The target was an endonuclease domain-containing protein from Alphaproteobacteria, possibly a single domain of it.

Target sequence: MYEFAKAMRNDPTDAEYRLWYHLSNRQLLNHKFRRQHPIPPYIVDFCCIEKKIIIELDGGQHAEDGHAIYDKKRDEFLKNAGYDVIRFWNQEVMKNIDSVIETILYKLEHKY

Starting nanobody, numbered sequentially along the chain: EVQLVESGGGLVQAGGSLRLSCVASGITIIDYIMAWYRQPPGNERDWVATIFGSIIVYADSVKGRFTVSRDNAKNTLYLQMNSLEPEDTATYYCWDVSNDIWGQGTLVTVSS

Co-folded model of the target and the binder:
């Protein structure tokens, strides 16, 4: 698992790379984020394990109706396990990174 | 301190059965996402199953042959493996997904 996650990290999307630049090395309030983190059967884009915060980037394409059902099951599972899931569009990350970071900081400050 | 200790591995003939145990200390396992993974020789760790509360999900490769259960009084997670085949040979790990804690693993060898 860790080796697989390392391989994925070496070739991220532009939005994933841009956001990771700001999340890594405990830059946000000294909290550690992980990239491509497994919460099986799912893998999430970014996760702060300590705060149970998940960050997901969305490119705007939704597959057919099956993906919508899959997303609903996934969200309920993660919420029941105590995770807060924050979603951003890739364009938000690329064009409005400061606003994205402010939103993440707010969640980090206001989660127990 | 959270610790997970797997046991029950060994050598078994194809078609046989084994039950693996994962004894947890430092947590109450019903409160957390717990998973079984396996690592075949020379390969990456593969997800086997996840349990959280009453939800249990299996990888396609083990459905119908493997069963996860939990004994809350003993704080122990089980993996019952039936109809074992040589390709099930691996080191089996339990993982506290919520706290990112792995056990040391227990080796299962299935001979033909």
């Amino acid at each position: 698992m860790y080796e697989f996650a390392k391989a994925m990290r070496n070739d991220p999307t532009d939005a994933e790379y841009r956001l990771w630049y700001h999340l890594s090395n405990r830059q946000l309030l000294n909290h550690k984020f992980r990239r491509q983190h497994p919460i099986p059967p799912y893998i999430v884009d970014f996760c702060c394990i300590e705060k149970k915060i998940i960050i997901e980037l969305d490119g705007g394409q939704h597959a057919e109706d099956g993906h919508a059902i899959y997303d609903k099951k996934r969200d309920e599972f993660l919420k029941n396990a105590g995770y807060d899931v924050i979603r951003f569009w890739n364009q938000e990350v690329m064009k409005n990174i400061d606003s994205v970071i402010e939103t993440i900081l707010y969640k980090l400050e206001h989660k127990y | 301190e959270v610790q997970l200790v797997e046991s029950g591995g060994g050598l078994v003939q194809a078609g046989g059965s084994l039950r693996l145990s994962c004894v947890a200390s430092g947590i109450t396992i019903i409160d957390y996402i717990m998973a079984w993974y396996r690592q075949p020789p020379g390969n990456e760790r593969d997800w086997v199953a996840t349990i959280f509360g009453s939800i249990i999900v299996y990888a396609d490769s083990v459905k119908g042959r493997f069963t996860v259960s939990r004994d809350n009084a003993k704080n122990t997670l089980y993996l019952q493996m039936n109809s074992l085949e040589p390709e099930d040979t691996a080191t089996y790990y339990c993982w506290d997904v919520s706290n990112d804690i792995w056990g040391q693993g227990t080796l299962v060898t299935v001979s033909s």

Every structure and outcome described here was computed, and none rests on a binding measurement.

The first candidate placed valine in place of Phe52 and leucine in place of Val57, both in the binder's CDR2, and was predicted to bind more tightly than the starting design. Phe52 had lain against the target's helical Phe77, Asn80 and Ala81, of which valine kept only Ala81. Leucine, meanwhile, extended the reach of position 57 from the target's Pro41 to Tyr42 and Phe77. The pose shifted, moving the binder's Ile33 from the helix to the target's Ile39. Redistributing hydrophobic bulk probably improved the fit, though neither substitution could be credited alone. This candidate became the parent, the design on which further substitutions were made and against which they were compared.

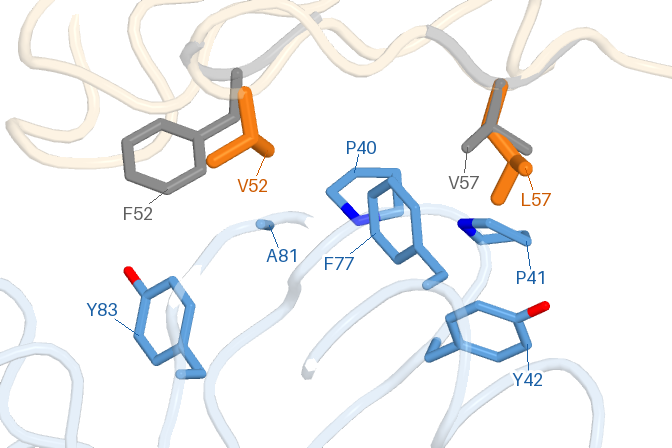
Val52 and Leu57 near target Pro41, Tyr42, Phe77 and Ala81, with the old binder laid onto the new pose (old side chains gray, new ones orange, target residues blue). In every panel, a dashed line is a polar contact in that particular model; the text goes by what most predictions agree on, which may be fewer bonds.

Tyrosine in place of Leu57 was expected to hurt greatly. Leucine had bridged the target's Pro41, Tyr42 and Phe77, whereas the tyrosine variant could not be docked with confidence. A rigid ring may have been too large for that space.

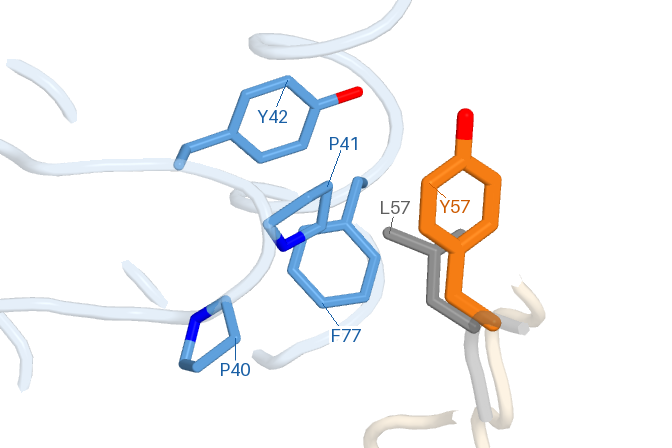
Tyrosine in place of Leu57, with target Pro40, Pro41, Tyr42 and Phe77.

With tyrosine in place of Val52, predicted binding was much weaker. Valine had rested on the target's Ala81, and no reliable pose emerged after the change. The starting design had accommodated phenylalanine here, so the added hydroxyl, or a ring crowded by the neighboring Leu57, might have been responsible.

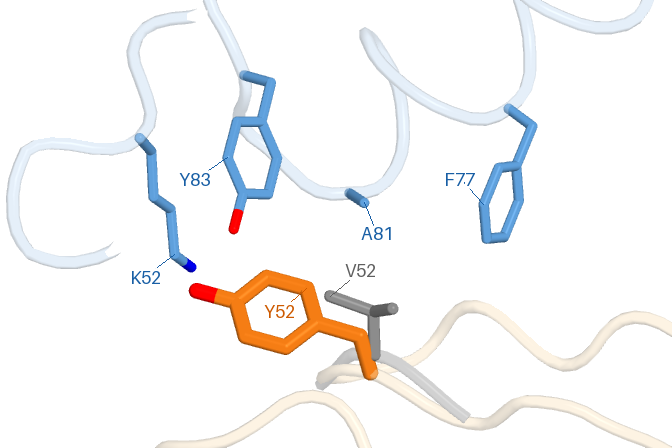
Tyrosine in place of Val52, laid onto the parent's pose, with target Phe77, Ala81 and Tyr83.

The next candidate combined alanine in place of Val52 with aspartate in place of Asn99 in CDR3, and was predicted to bind more weakly. Position 52 traded the target's Ala81 for Phe77, while residue 99 remained at the fringe, only grazing the target's Arg34 and now Ile49. The binder's Thr50, Val97 and Ser98 also lost packing. A smaller side chain may have loosened the fit, but the two effects were not separated.

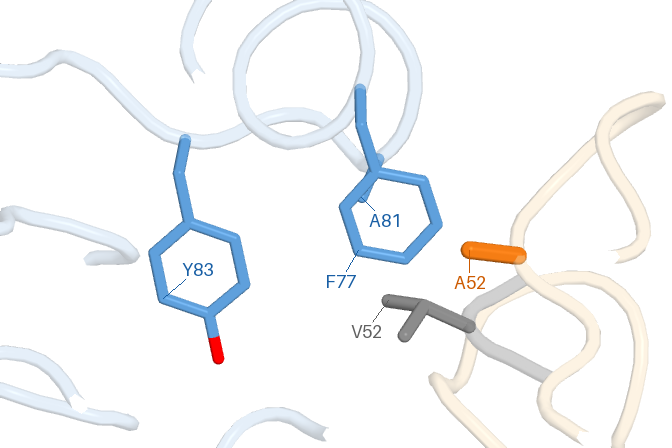
Alanine in place of Val52, with target Phe77, Ala81 and Tyr83.

Asparagine in place of Val52 was expected to hurt severely. The contact with the target's Ala81 gave way to an uncertain binding mode. Asparagine is not much bigger than valine, which suggested that the trouble was a polar amide on a largely hydrophobic surface.

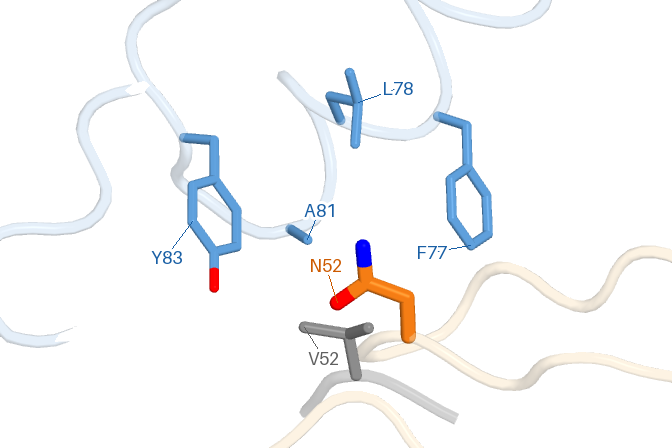
Asparagine in place of Val52, with target Phe77, Leu78, Ala81 and Tyr83.

Valine in place of Ile33 in CDR1, together with leucine in place of Val52, weakened predicted binding. Residue 33 still met the target's Ile39, and leucine spread beyond Ala81 to Phe77 and Tyr83, although the binder's Ser98 came away from the target's Ile49. Wider contact did not guarantee a better design, and the cost could not be assigned to either substitution.

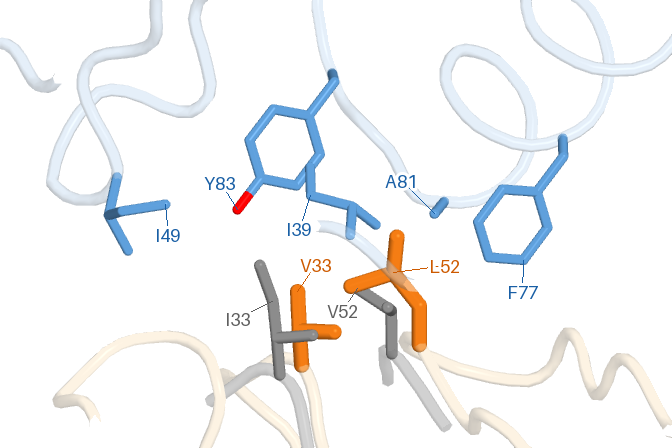
Val33 and Leu52 in place of isoleucine and valine, with target Ile39, Phe77, Ala81 and Tyr83.

Phenylalanine in place of Trp95 in CDR3 was expected to hurt. Tryptophan had covered the target's Pro38 and Pro40, but the smaller ring made no lasting contact, and the binder's Thr50 also lost its packing against Pro40. Gains elsewhere, including a backbone hydrogen bond from the binder's Val97 to the target's His37, did not compensate. Proline rings sit well against aromatic faces, and the larger indole was apparently needed to reach them.

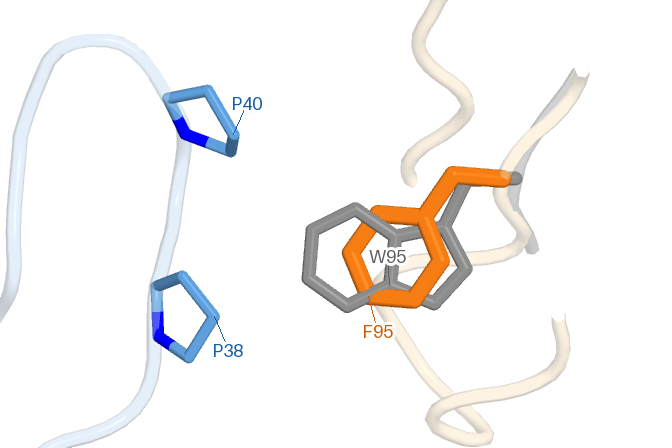
Phenylalanine in place of Trp95, with target Pro38 and Pro40.

A candidate with valine in place of Leu57 and histidine in place of Ser98 in CDR3 was predicted to bind far more weakly. Valine kept the target's Phe77 but lost Pro41 and Tyr42. Histidine still lay against the target's Ile49, but without the backbone hydrogen bond that Ser98 had made to Arg34. Either loss could have mattered.

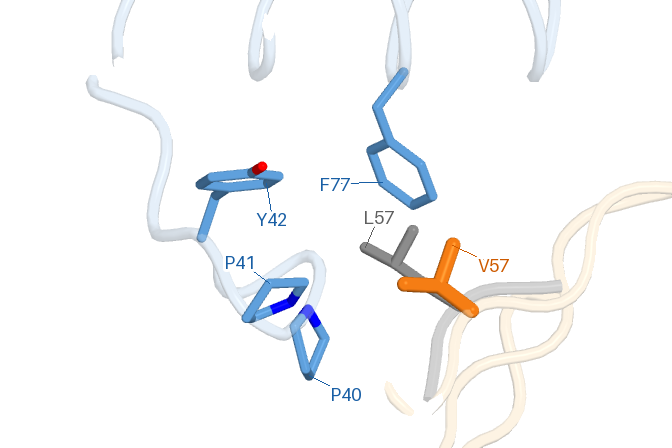
Valine in place of Leu57, with target Pro40, Pro41, Tyr42 and Phe77.

Isoleucine in place of Ala35, at the end of CDR1, caused a large drop in predicted binding. Alanine had only brushed the target's Pro40, and with isoleucine the complex could not be modelled reliably. The binder's Tyr37, Trp47, Thr50 and Trp95 already surrounded that proline, so the small side chain was probably leaving it necessary room.

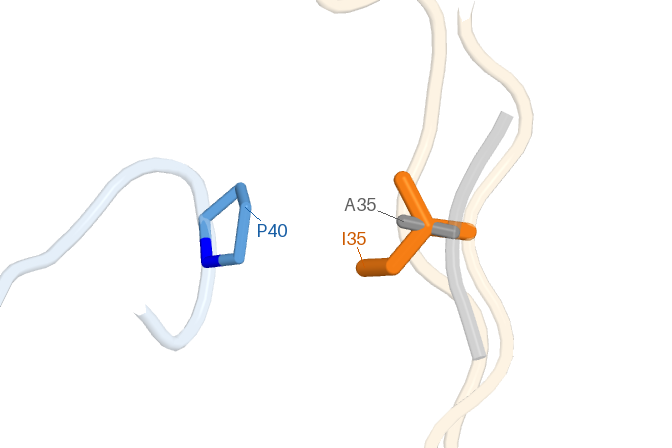
Isoleucine in place of Ala35, with target Pro40.

Phenylalanine in place of both Ile33 and Trp95 was expected to hurt badly. The old residues had met the target's Ile39 and its flanking prolines, and the new pair yielded no dependable pose. The substitution at 95 had been less damaging alone, so a ring at 33 probably added a problem, perhaps crowding.

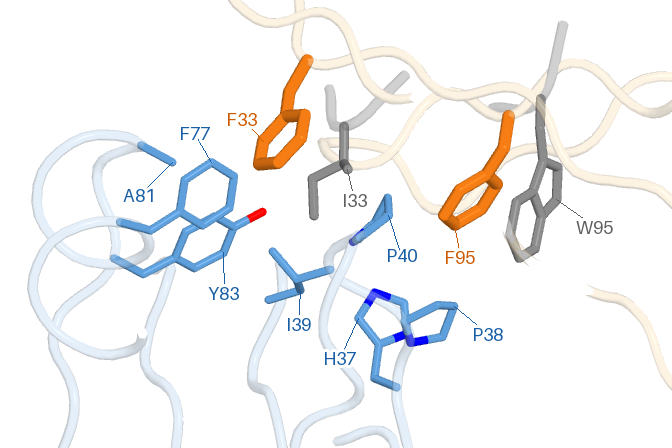
Phenylalanine in place of Ile33 and Trp95, with target Pro38, Ile39, Pro40 and Phe77.

Leucine in place of Val97 in CDR3 was predicted to bind much more weakly. Valine had fitted against the target's Pro38 and Pro40, while the leucine variant had no well-defined placement. Both residues are hydrophobic, so the extra length or different branching was the likely cause.

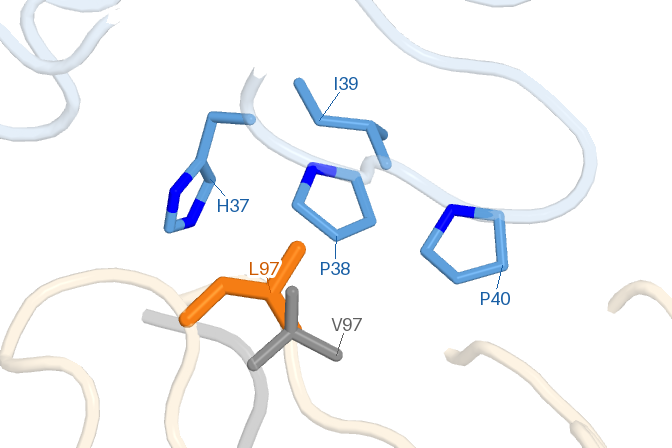
Leucine in place of Val97, with target His37, Pro38, Ile39 and Pro40.

Proline in place of Ile55 in CDR2 was expected to help. It retained isoleucine's contacts with the target's Phe77 and Asn80 and added Ala81, although the binder's Ser98 lost touch with the target's Ile49. The compact ring may have sat more snugly against the helix while stiffening the CDR2 turn. This candidate became the parent.

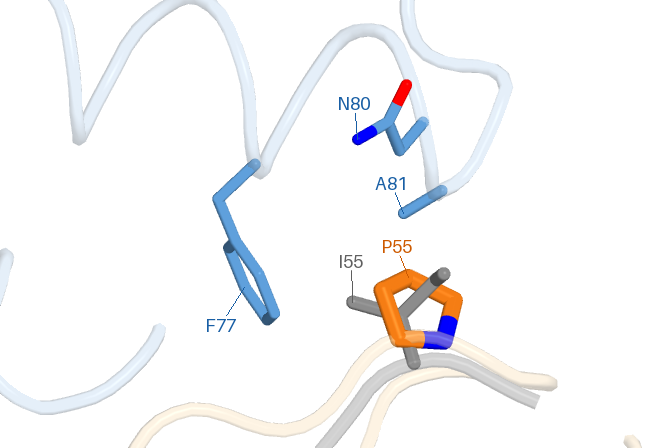
Proline in place of Ile55, with target Phe77, Asn80 and Ala81.

Predicted binding fell sharply with phenylalanine in place of Ile56 in CDR2 and glycine in place of Ser98. Residue 56 only skimmed the target's Phe77 before and after, and residue 98 kept its backbone hydrogen bond to Arg34. The contacts therefore did not explain the result, though glycine could have made CDR3 more flexible.

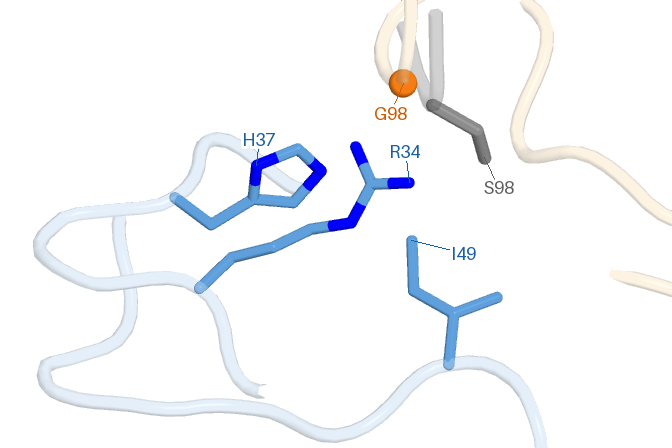
Glycine in place of Ser98, with target Arg34, His37 and Ile49.

Aspartate in place of Thr28 in CDR1 was expected to make little difference. Neither residue made a steady contact, so the new charge apparently had nothing on the target to act upon. The parent was retained.

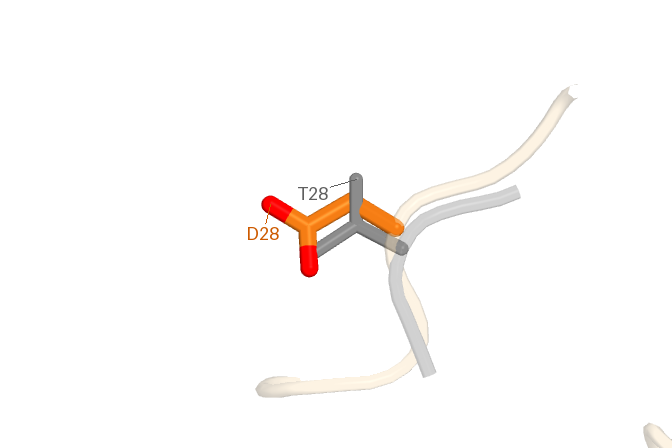
Aspartate in place of Thr28, with no target residue close enough to be drawn.

With isoleucine in place of Ser98, the binder was predicted to bind more tightly. The backbone hydrogen bond to the target's Arg34 persisted, and the new side chain restored contact with Ile49. A branched hydrocarbon was plausibly a better partner for that hydrophobic residue than a small, polar serine. The substitution was carried forward into a new parent.

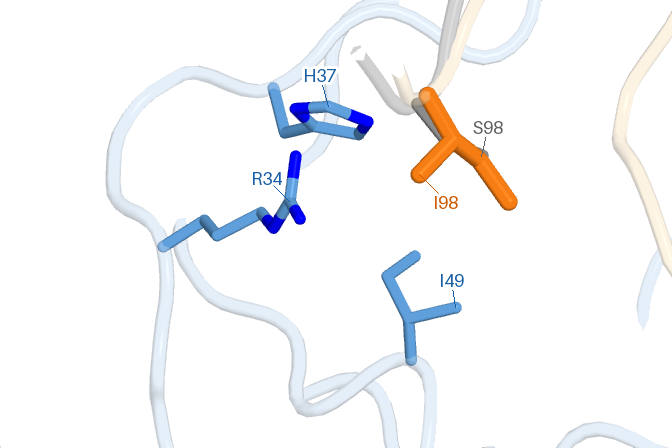
Isoleucine in place of Ser98, with target Arg34, His37 and Ile49.

Asparagine in place of Thr50 in CDR2 was expected to hurt considerably. Threonine had both hydrogen-bonded to the backbone of the target's Pro40 and packed against that residue, and without it the pose became unreliable. Asparagine can also donate a hydrogen bond, but it has a different reach and no methyl group, so it probably could not do both jobs.

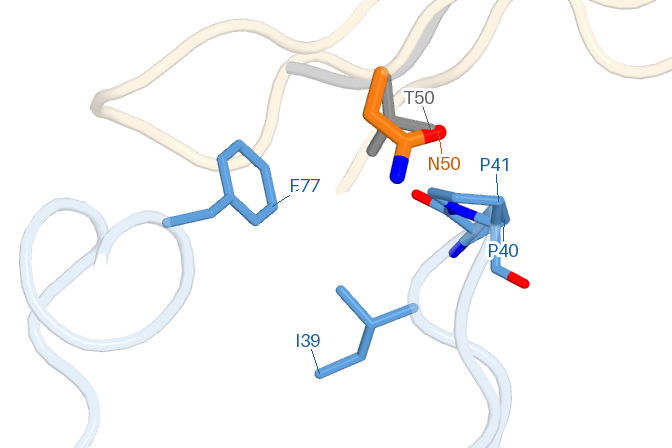
Asparagine in place of Thr50, laid onto the parent's pose, with target Ile39, Pro40, Pro41 and Phe77.

Phenylalanine in place of Leu57 made predicted binding far weaker. The ring left the target's Pro41 and Tyr42 and lay along Phe77, Asn80 and Ala81 instead. At the same time the binder's Val52, which in this parent also reached Phe77, lost that contact, and Pro55 lost Phe77 and Asn80. The ring seemed to displace its own neighbors from the helix.

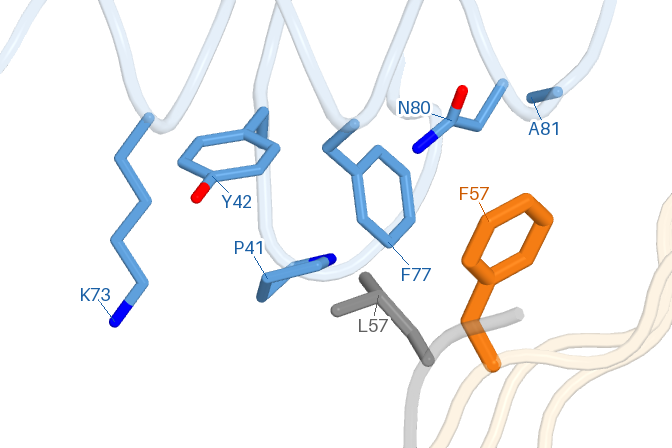
Phenylalanine in place of Leu57, with target Pro41, Tyr42, Phe77, Asn80 and Ala81.

Leucine in place of Val52, paired with tryptophan in place of Pro55, was expected to hurt. Leucine added the target's Tyr83 to Phe77 and Ala81, while tryptophan kept proline's partners and gained a hydrogen bond to the backbone of Asn80. These gains did not account for the outcome. Excess bulk or the loss of proline's rigidity might have, but neither substitution was tested alone.

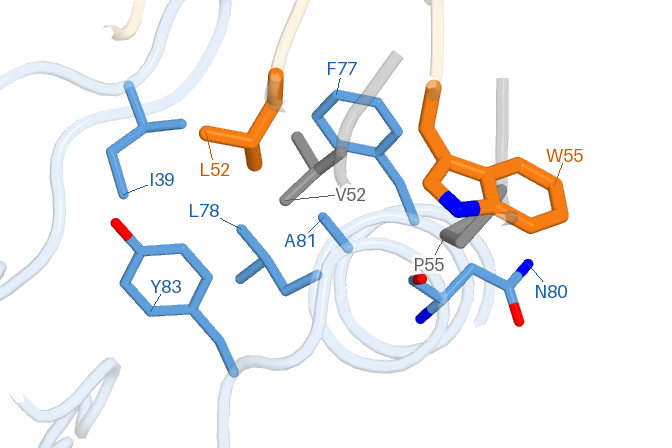
Leu52 and Trp55 in place of valine and proline, with target Phe77, Asn80, Ala81 and Tyr83.

Histidine in place of Leu57 was predicted to bind much more weakly. Leucine's bridge across the target's Pro41, Tyr42 and Phe77 was replaced by a pose too uncertain to interpret. Together with tyrosine and phenylalanine, this suggested that flat rings suited the site poorly, whatever their polarity.

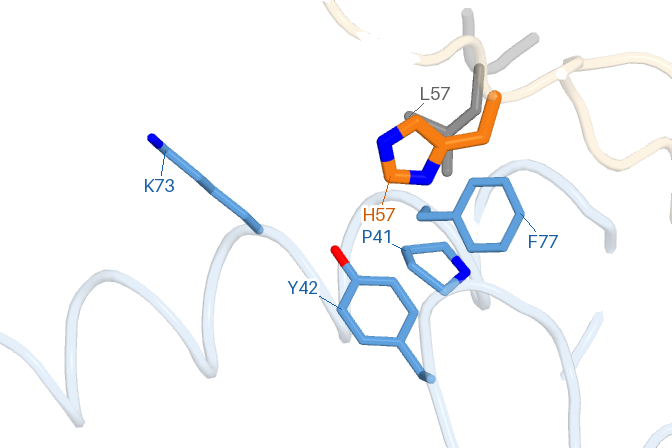
Histidine in place of Leu57, with target Pro41, Tyr42, Lys73 and Phe77.

The best design overall carried Val52, Pro55, Leu57 and Ile98. It was predicted to bind far more tightly than the starting nanobody, and its interface was modelled with confidence.

Final sequence: EVQLVESGGGLVQAGGSLRLSCVASGITIIDYIMAWYRQPPGNERDWVATIVGSPILYADSVKGRFTVSRDNAKNTLYLQMNSLEPEDTATYYCWDVINDIWGQGTLVTVSS

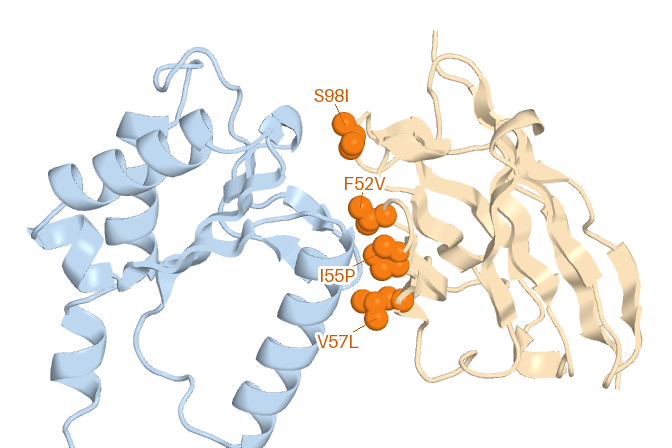
The final complex, with the target pale blue, the binder pale orange and the side chains that differ from the start as orange spheres.

The predictions favored a closely fitted, mostly hydrophobic binder. The target's proline-rich stretch from Pro38 to Pro41 was held by the binder's Ile33, Tyr37, Trp47, Thr50, Trp95 and Val97. Here the preference was for a large aromatic at 95, a short branched residue at 97, a small one at 35, and a threonine at 50 to hydrogen-bond to the target's backbone. The helix bearing the target's Phe77, Asn80 and Ala81 was best met by compact nonpolar residues, valine at 52 and proline at 55, with leucine at 57 spanning from Phe77 to Pro41 and Tyr42. At 98, isoleucine covered the target's Ile49 while its backbone bonded to Arg34.

The changes to avoid, according to the same predictions, were rings at 57, polar side chains at 52, added bulk at 35 or 97, a smaller ring at 95 and asparagine at 50. Extra contacts alone were a poor guide, and the favored side chains appeared to be those that filled their own space without disturbing their neighbors.